Designing an antibody against a DUF7352 domain-containing protein

The target is a DUF7352 domain-containing protein from Actinomycetes, possibly just one domain of it, and the binder is an antibody Fv.

Target sequence: MGETRTIYRSAIPVDDGQHVLDLTGPIVHVATRSEDYVEVWHIHNPGEPADARTFRVYGTGHPDVEGVHVGTAVTPSGRLVWHLMELGGERRG

Starting binder: VH: QVQLQQSGPELVRPGASVKMSCKASGYTFTSYEIHWVKQRPGQALEWIGMINPDSGKATLNQKFRGKATLNVDKSSNTAYMQLSSLTSEDSAVYYCARLNTPRAYWGQGTTLTVSS VL: DIQMTQSPASLSASVGETVTITCRASENIDNQLTWYQQKQGKSPQLLVYNAKNLAEGVPSRFSGSGSGTQFSLKINSLQPEDFGGYFCQHEDGLTYTFGGGTKLEVK

Computed backbone of the complex, before any changes:
């Protein structure tokens, strides 16, 4: 057992674009300490190949929401709520 | 194979503007931000900013607001950086990069020389 | 914003020696620290991510350690190809910060 599973943090900027994270394990928490990005905690599995997973951040009331819900983050001000959605595999290219 | 191919060296006068390019291949261009980084001879790397090719939104280091402008052309898988009001302090190598982990990819650099 | 202080700025060593380069963050950054190697005349290459994970193809003589505010890169038994520049880097999702760099020179 030369490799240890660890929880790492990645960030996804809030914008109208898709974002890819190269992950080796599941997402365990979504939150934020910023108005401008969403934070994603995930299990890192050393030795596992990274899987390119595609995400988009939506605000409450945004139209045309796609994908599977991953988590929701309330910003530090409490004024904004961001919803993280994972887009399907075939949409990753 | 992921590759970022940058435009060739530039020699320009003070006060001019320059536009350099970074052509991406080997991956889905719109999936990852393109970063720009400055390095003067013998000095540290300095982050200029990034652009999301899907949305076209740029985020700049405060130091480079008003100096650098970032754009993309999705149809050619190319990112661009324009530098304005050039001075000798702008003479440097400029890199584009995809700074994601566990794999990061850097272009070969574009050398800018600002000479009177 | 977060400051990254890297030391030493330059270091002379012989092939076969072991060296350590340090990077300090102005506040807690957990393990979100990246190391790059830059050989003279070349673009940077990823060496270590998340403080301790070696990038693909990096020899096991390199090791990263640390968390919080203090981080180290250790190179055991230096080889001729290890001489060059080393930079630490942090990012918070929006802004990216590099350390001042370390030039590792042959003695």
């Amino acid at each position: 057992m030369g490799e240890t599973r660890t929880i790492y943090r990645s960030a996804i900027p809030v914008d109208d674009g898709q974002h890819v994270l190269d992950l080796t394990g599941p997402i365990v928490h979504v939150a934020t300490r910023s108005e401008d990005y969403v934070e994603v905690w995930h299990i890192h599995n050393p030795g596992e190949p990274a899987d390119a997973r595609t995400f988009r951040v939506y605000g409450t009331g945004h139209p045309d929401v796609e994908g599977v819900h991953v988590g929701t983050a309330v910003t530090p001000s409490g004024r904004l709520v961001w919803h993280l959605m994972e887009l399907g595999g075939e949409r990753r290219g | 194979q992921v590759q970022l191919q940058q435009s060739g060296p530039e020699l320009v006068r003070p006060g001019a503007s320059v536009k350099m390019s970074c052509k991406a291949s080997g991956y889905t261009f719109t999936s990852y931000e393109i970063h720009w980084v400055k390095q003067r001879p013998g000095q540290a790397l300095e982050w200029i900013g990034m652009i999301n090719p899907d949305s076209g939104k740029a985020t700049l280091n405060q130091k480079f607001r008003g100096k650098a402008t970032l754009n993309v052309d999705k149809s050619s898988n190319t990112a661009y950086m324009q530098l304005s009001s050039l001075t000798s302090e702008d003479s440097a190598v400029y890199y584009c990069a995809r700074l994601n982990t566990p794999r990061a990819y850097w272009g070969q650099g574009t050398t800018l020389t600002v000479s009177s | 914003d977060i400051q990254m202080t890297q030391s030493p700025a330059s270091l002379s060593a012989s092939v076969g020696e072991t060296v350590t380069i340090t990077c300090r963050a102005s506040e807690n950054i957990d393990n979100q620290l990246t190391w790059y190697q830059q050989k003279q005349g070349k673009s940077p290459q990823l060496l270590v991510y998340n403080a301790k994970n070696l990038a693909e193809g990096v020899p096991s003589r390199f090791s990263g350690s640390g968390s919080g505010t203090q981080f180290s890169l250790k190179i055991n038994s230096l080889q001729p190809e290890d001489f060059g520049g080393y930079f630490c880097q942090h990012e918070d999702g929006l802004t990216y910060t590099f350390g001042g760099g370390t030039k590792l020179e042959v003695k």

The site spans strands and loops, chiefly around target Y8, R9, D15 to D22 and Y37. Numbering runs sequentially along each chain, not by an antibody scheme. Every structure and outcome here comes from computer prediction, not from an assay. Each mutant is compared with the parent sequence, the best design up to that point.

Heavy-chain S55 grazes the target's D15 loop, and light-chain L94 packs against target D36 and Y37. What do S55Y and L94R do to affinity?

Result: Predicted affinity falls sharply, and no reliable pose emerges. Either larger side chain may crowd the interface. The parent sequence stays.

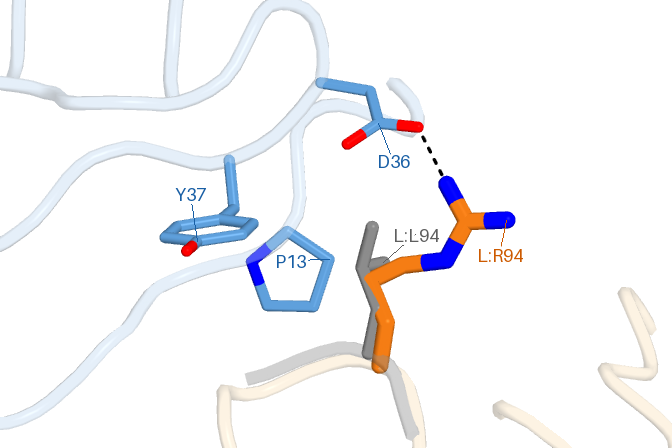
Light-chain L94R near target P13, D36 and Y37, with the old side chain gray, the new one orange and target residues blue. In every panel, a dashed line is a polar contact in that particular model; the text follows the consensus of the predictions, so the two can differ.

Heavy-chain Y32 lies against target V20 and hydrogen-bonds to D22, while light-chain N31 rests on target Y8. Do Y32S and N31Y make the association less stable?

Result: Yes, far less stable in the model, which cannot place the binder confidently. Serine probably cannot replace the ring's packing or reach. Neither mutation is kept.

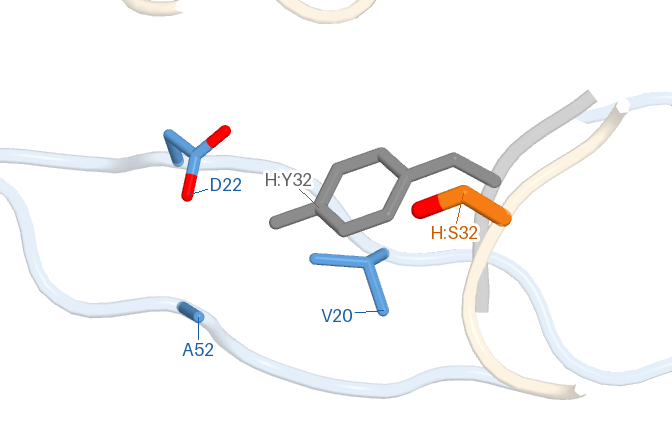
Heavy-chain Y32S near target V20, D22 and A52.

Heavy-chain T101 only brushes target D22, as light-chain E91 does target R9. What is the binding outcome of T101P and E91Q?

Result: A predicted improvement, and both are carried forward. Neither new residue makes a firm contact, but light-chain D30 gains a salt bridge to target R9, and light-chain N53 a hydrogen bond to target H44. Proline may help indirectly by stiffening its loop.

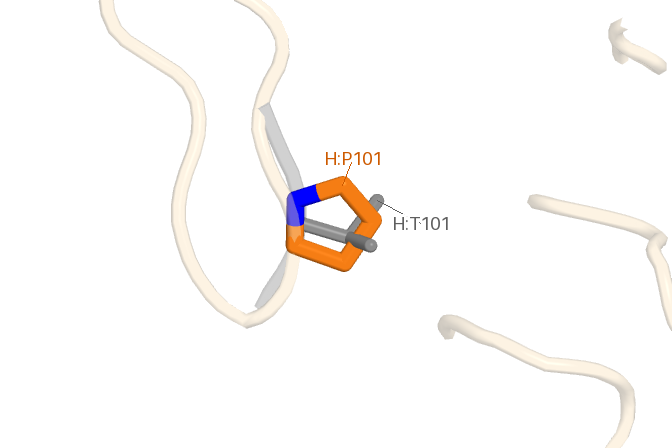
Heavy-chain T101P, with no target residue close enough to draw.

Heavy-chain Y32 contacts target V20 and D22, light-chain N31 target Y8, and light-chain L94 now target P13 and Y37. How do Y32L, N31F and L94P affect affinity?

Result: Computed affinity drops steeply, with no trustworthy pose. Leucine cannot hydrogen-bond to D22, though any of the three could be responsible. All are discarded.

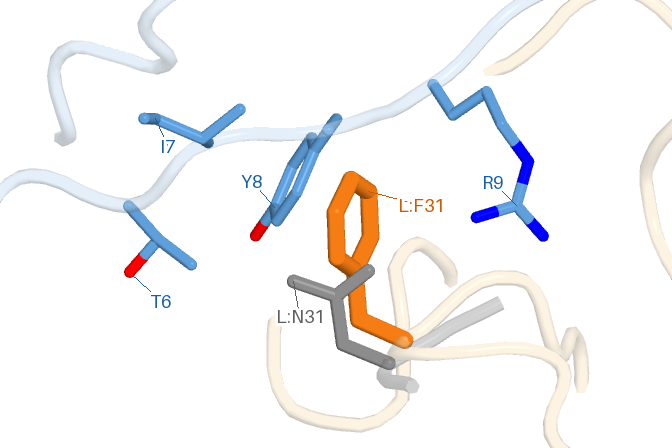
Light-chain N31F, overlaid on the parent's pose, near target T6, I7, Y8 and R9.

Heavy-chain N100 skims target V20 and D22. Light-chain D30 forms a salt bridge with target R9, and light-chain Q32 bonds to R9's backbone. Do N100Q, D30E and Q32E destabilize the association?

Result: No, it is predicted to become more stable, and all three join the parent sequence. Q100 hydrogen-bonds to the backbone of target V20 and D22 and packs against L21. E32 takes over the R9 salt bridge while E30 drifts away. Glutamine's extra reach and an acid beside arginine both plausibly help.

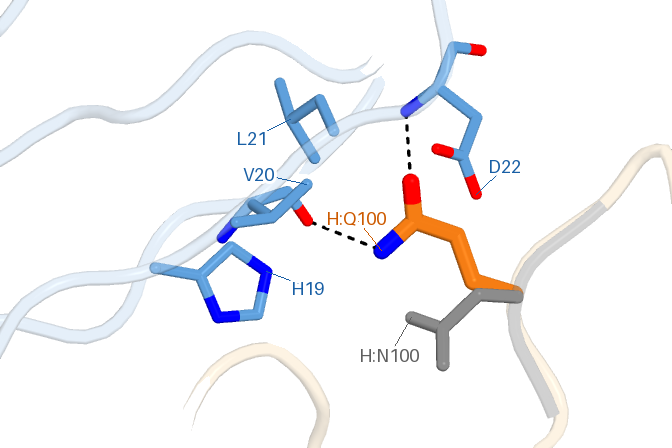
Heavy-chain N100Q near target H19, V20, L21 and D22.

Heavy-chain D54 hydrogen-bonds to the target's Q18 backbone, and light-chain L94 sits against target P13 and Y37. What is the binding outcome of D54W and L94A?

Result: A predicted reduction, so neither is kept. The pose shifts, with W54 lying along target D15 to G17 and A94 retaining only Y37. Heavy-chain E33 and N52 lose hydrogen bonds to target H19 and Q18, suggesting that tryptophan's bulk displaces its neighbours.

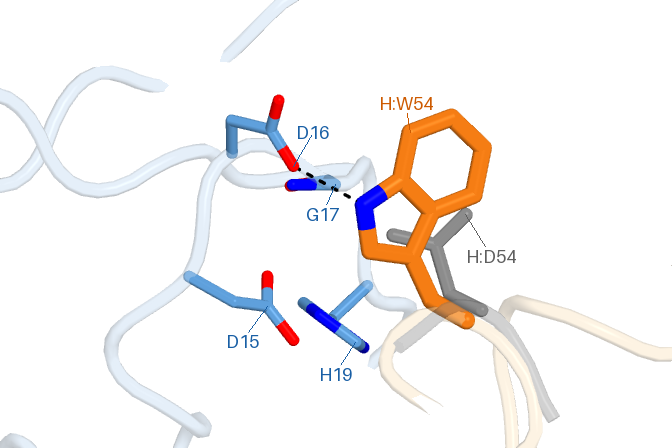
Heavy-chain D54W, with the old binder overlaid on the new pose, near target D15, D16, G17 and H19.

Heavy-chain S55 now hydrogen-bonds to target D15. Light-chain N50 rests on target Y8, and light-chain G93 lies lightly against target A11, R33 and Y37. What do S55N, N50D and G93L do to affinity?

Result: They greatly reduce predicted affinity and leave no dependable pose. Space around the serine and glycine may be tight. The parent sequence stays.

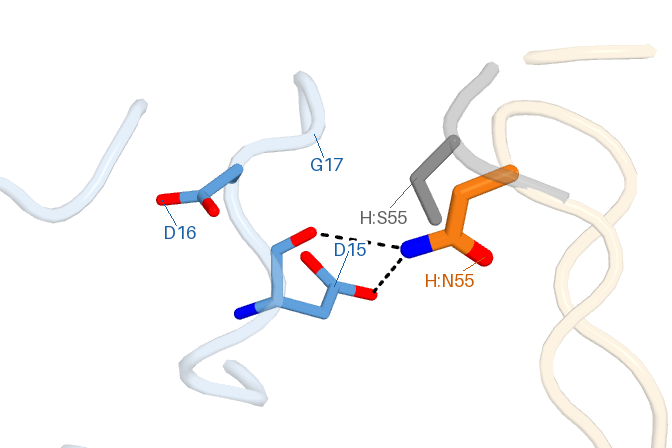
Heavy-chain S55N near target D15, D16 and G17.

Heavy-chain Y32 offers its hydroxyl to target D22, and light-chain L94 packs against target P13 and Y37. Do Y32F and L94F make the association less stable?

Result: Yes, the modelled association is much weaker and its pose uncertain, so both are dropped. Every Y32 replacement tried forfeits the tyrosine hydroxyl, which hints at its value, but phenylalanine may also fit poorly at position 94.

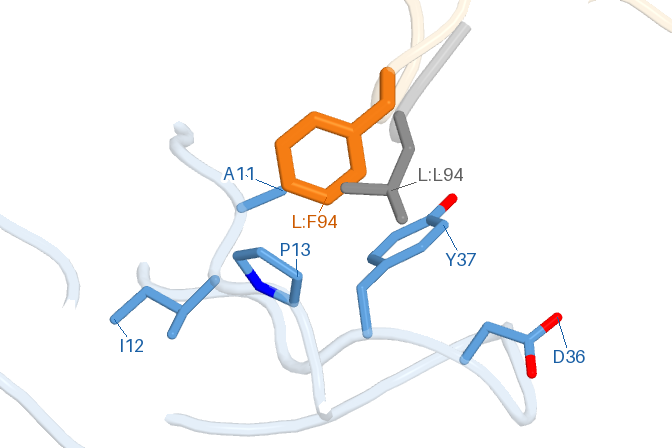
Light-chain L94F near target A11, I12, P13, D36 and Y37.

Heavy-chain D54 bonds to the target's Q18 backbone, and light-chain N50 contacts target Y8. What is the binding outcome of D54E and N50H?

Result: A large predicted reduction, and neither is kept. Both new residues preserve those contacts, although heavy-chain N52 loses its own bond to the Q18 backbone. The contacts do not explain so large a drop.

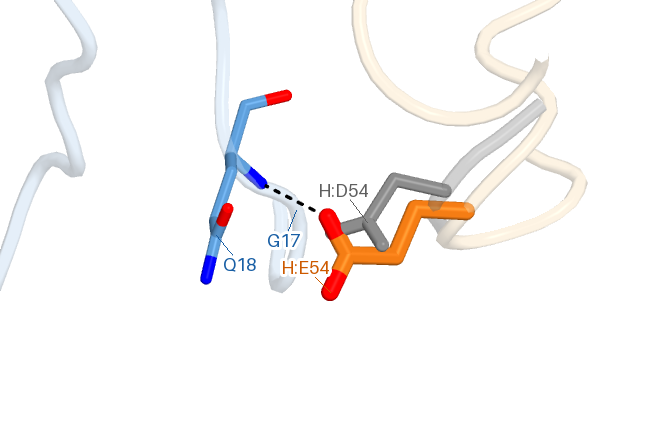
Heavy-chain D54E near target G17 and Q18.

Light-chain Y49, in the framework, packs against target H44, while light-chain T95 has no lasting target contact. How do Y49D and T95I affect affinity?

Result: They raise predicted affinity, and both enter the parent sequence. D49 merely grazes target Y8, I95 makes no steady contact, and light-chain N31 and N53 loosen their hold on Y8. The contacts leave this gain unexplained.

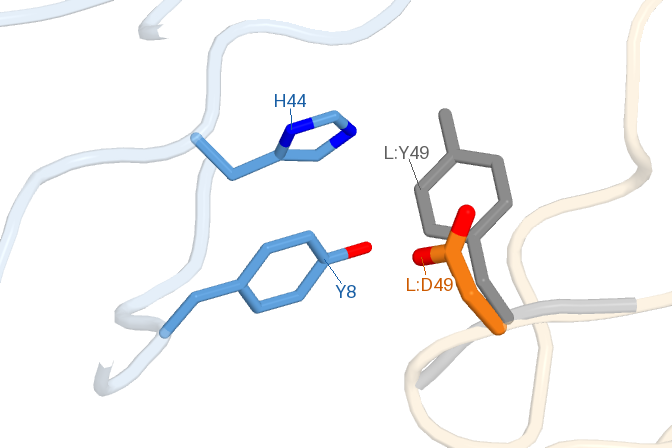
Light-chain Y49D near target Y8 and H44.

Heavy-chain T30 brushes target Q18, light-chain D92 forms a salt bridge with target R33, and light-chain G93 sits near target Y37. Do T30N, D92E and G93N destabilize the association?

Result: Yes, severely, according to the model, so none is kept. N30 still only brushes Q18, and N93 hydrogen-bonds to Y37, but E92 loses R33. Light-chain E30, bridged to target R9 again in the parent, also lets go. The lost charge pairs probably outweigh the new bond.

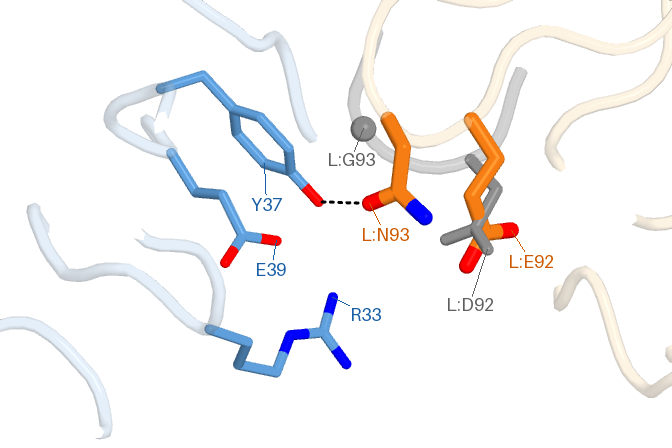
Light-chain G93N and D92E near target R33, Y37 and E39.

Heavy-chain S55 hydrogen-bonds to target D15, and light-chain N31 skims target T6 to Y8. What is the binding outcome of S55D and N31D?

Result: A large predicted reduction, so the parent sequence stays. D55 puts a negative charge beside target D15, likely trading a hydrogen bond for repulsion. D31 loses contact, and the light-chain E30 salt bridge breaks.

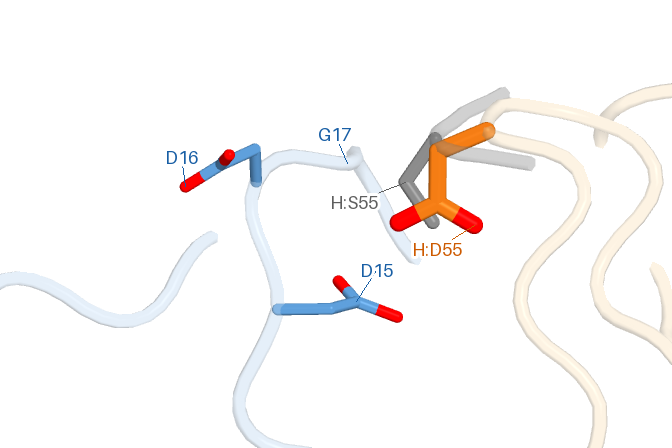
Heavy-chain S55D near target D15, D16 and G17.

Heavy-chain T28 grazes the target's C-terminal tail, heavy-chain P102 packs against target A50, and light-chain N53 brushes target Y8 and H44. What do T28S, P102G and N53L do to affinity?

Result: Predicted affinity stays about level, and none is adopted. S28 loses contact and G102 leaves A50, but L53 packs against target Y8 and P46, and heavy-chain R98 pairs with target D22. Gains and losses may cancel.

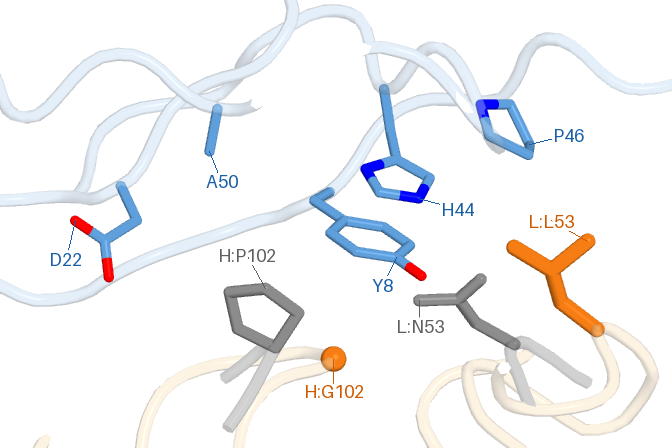
Light-chain N53L and heavy-chain P102G near target Y8, D22, H44, P46 and A50.

Heavy-chain P102 rests on target A50, and light-chain E32 forms a salt bridge with target R9. Do P102F and E32Y make the association less stable?

Result: Yes, computed stability falls, and both are dropped. F102 packs against target Y8 and H44, and light-chain Y32 against Y8 and R9. Aromatic packing seems a poor exchange for the charge pair.

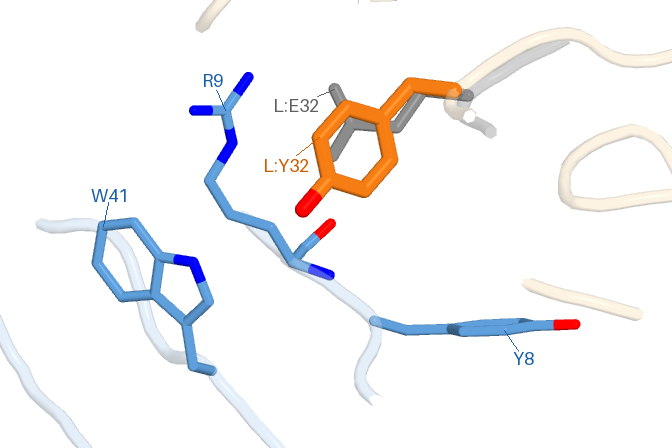
Light-chain E32Y near target Y8, R9 and W41.

Heavy-chain S31 pairs backbone to backbone with target V20, heavy-chain E33 hydrogen-bonds to target H19, and light-chain N50 contacts target Y8. What is the binding outcome of S31T, E33Q and N50D?

Result: A predicted reduction, so none is kept. T31 and D50 preserve their contacts, while Q33 loses the H19 bond and heavy-chain P102 leaves target A50. Losing that bond with nothing in return may contribute.

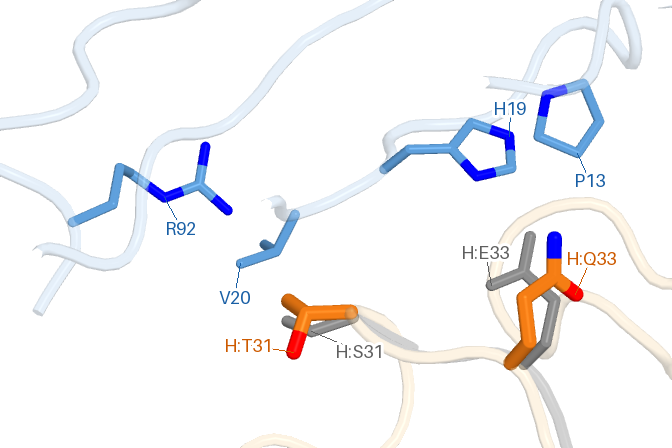
Heavy-chain S31T and E33Q near target P13, H19, V20 and R92.

Heavy-chain T28 lightly touches the target's tail, and heavy-chain E33 bonds to target H19. How do T28W and E33L affect affinity?

Result: Predicted affinity is about unchanged, and the parent sequence stays. W28 finds no steady partner. L33 packs against target P13 and H19, apparently making up for the lost hydrogen bond as glutamine did not.

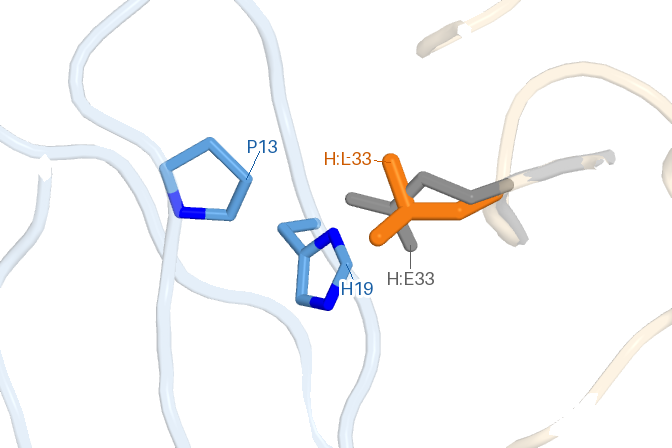
Heavy-chain E33L near target P13 and H19.

Heavy-chain Y27 has no steady target contact, light-chain E30 pairs with target R9, and light-chain G93 sits near target Y37. Do Y27N, E30S and G93L destabilize the association?

Result: Yes, modelled stability drops sharply, and none is kept. N27 and S30 make no steady contact. L93 packs against Y37, but heavy-chain contacts with target D15, H19 and L21 are lost. A side chain at 93 may nudge the binder out of place, compounding the lost salt bridge.

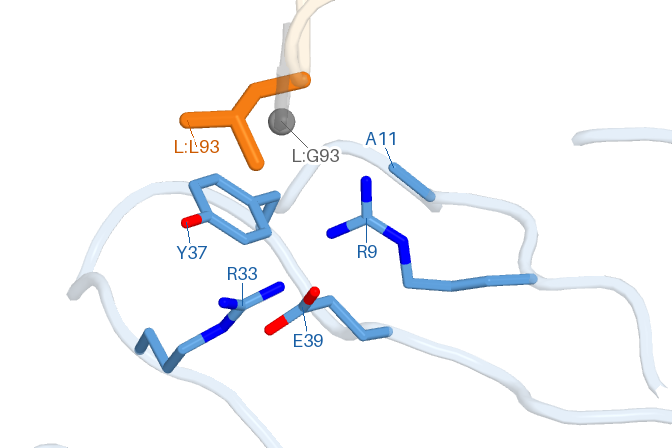
Light-chain G93L near target R9, A11, R33, Y37 and E39.

The best design carries heavy-chain N100Q and T101P with light-chain D30E, Q32E, Y49D, E91Q and T95I. Its interface is confidently modelled, and it is predicted to bind far better than the starting design.

Final binder: VH: QVQLQQSGPELVRPGASVKMSCKASGYTFTSYEIHWVKQRPGQALEWIGMINPDSGKATLNQKFRGKATLNVDKSSNTAYMQLSSLTSEDSAVYYCARLQPPRAYWGQGTTLTVSS VL: DIQMTQSPASLSASVGETVTITCRASENIENELTWYQQKQGKSPQLLVDNAKNLAEGVPSRFSGSGSGTQFSLKINSLQPEDFGGYFCQHQDGLIYTFGGGTKLEVK

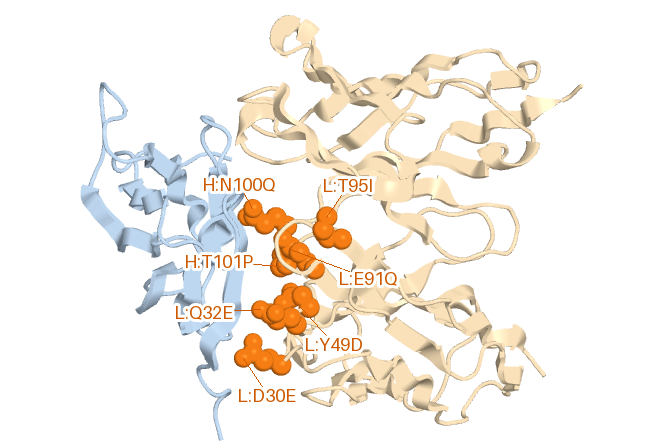
The final complex, with the target pale blue, the binder pale orange and side chains that differ from the start as orange spheres.

Because mutations came in groups, advice on any one position is an inference. Along target D15 to D22, the predictions favor hydrogen bonding from the heavy chain: S31 and Q100 to the strand's backbone, tyrosine at 32 to D22, and short polar N52, D54 and S55 to D15, Q18 and H19. Heavy-chain 33 appears to accept either glutamate or leucine against H19.

On the light chain, they favor acidic E30 and E32 for target R9, D92 for R33, asparagine at 50 against Y8, and leucine at 94 against P13 and Y37. They disfavor an acid at heavy-chain 55 beside target D15, larger residues at heavy-chain 54 and 55, any replacement tried for light-chain G93, and giving up salt bridges for extra packing.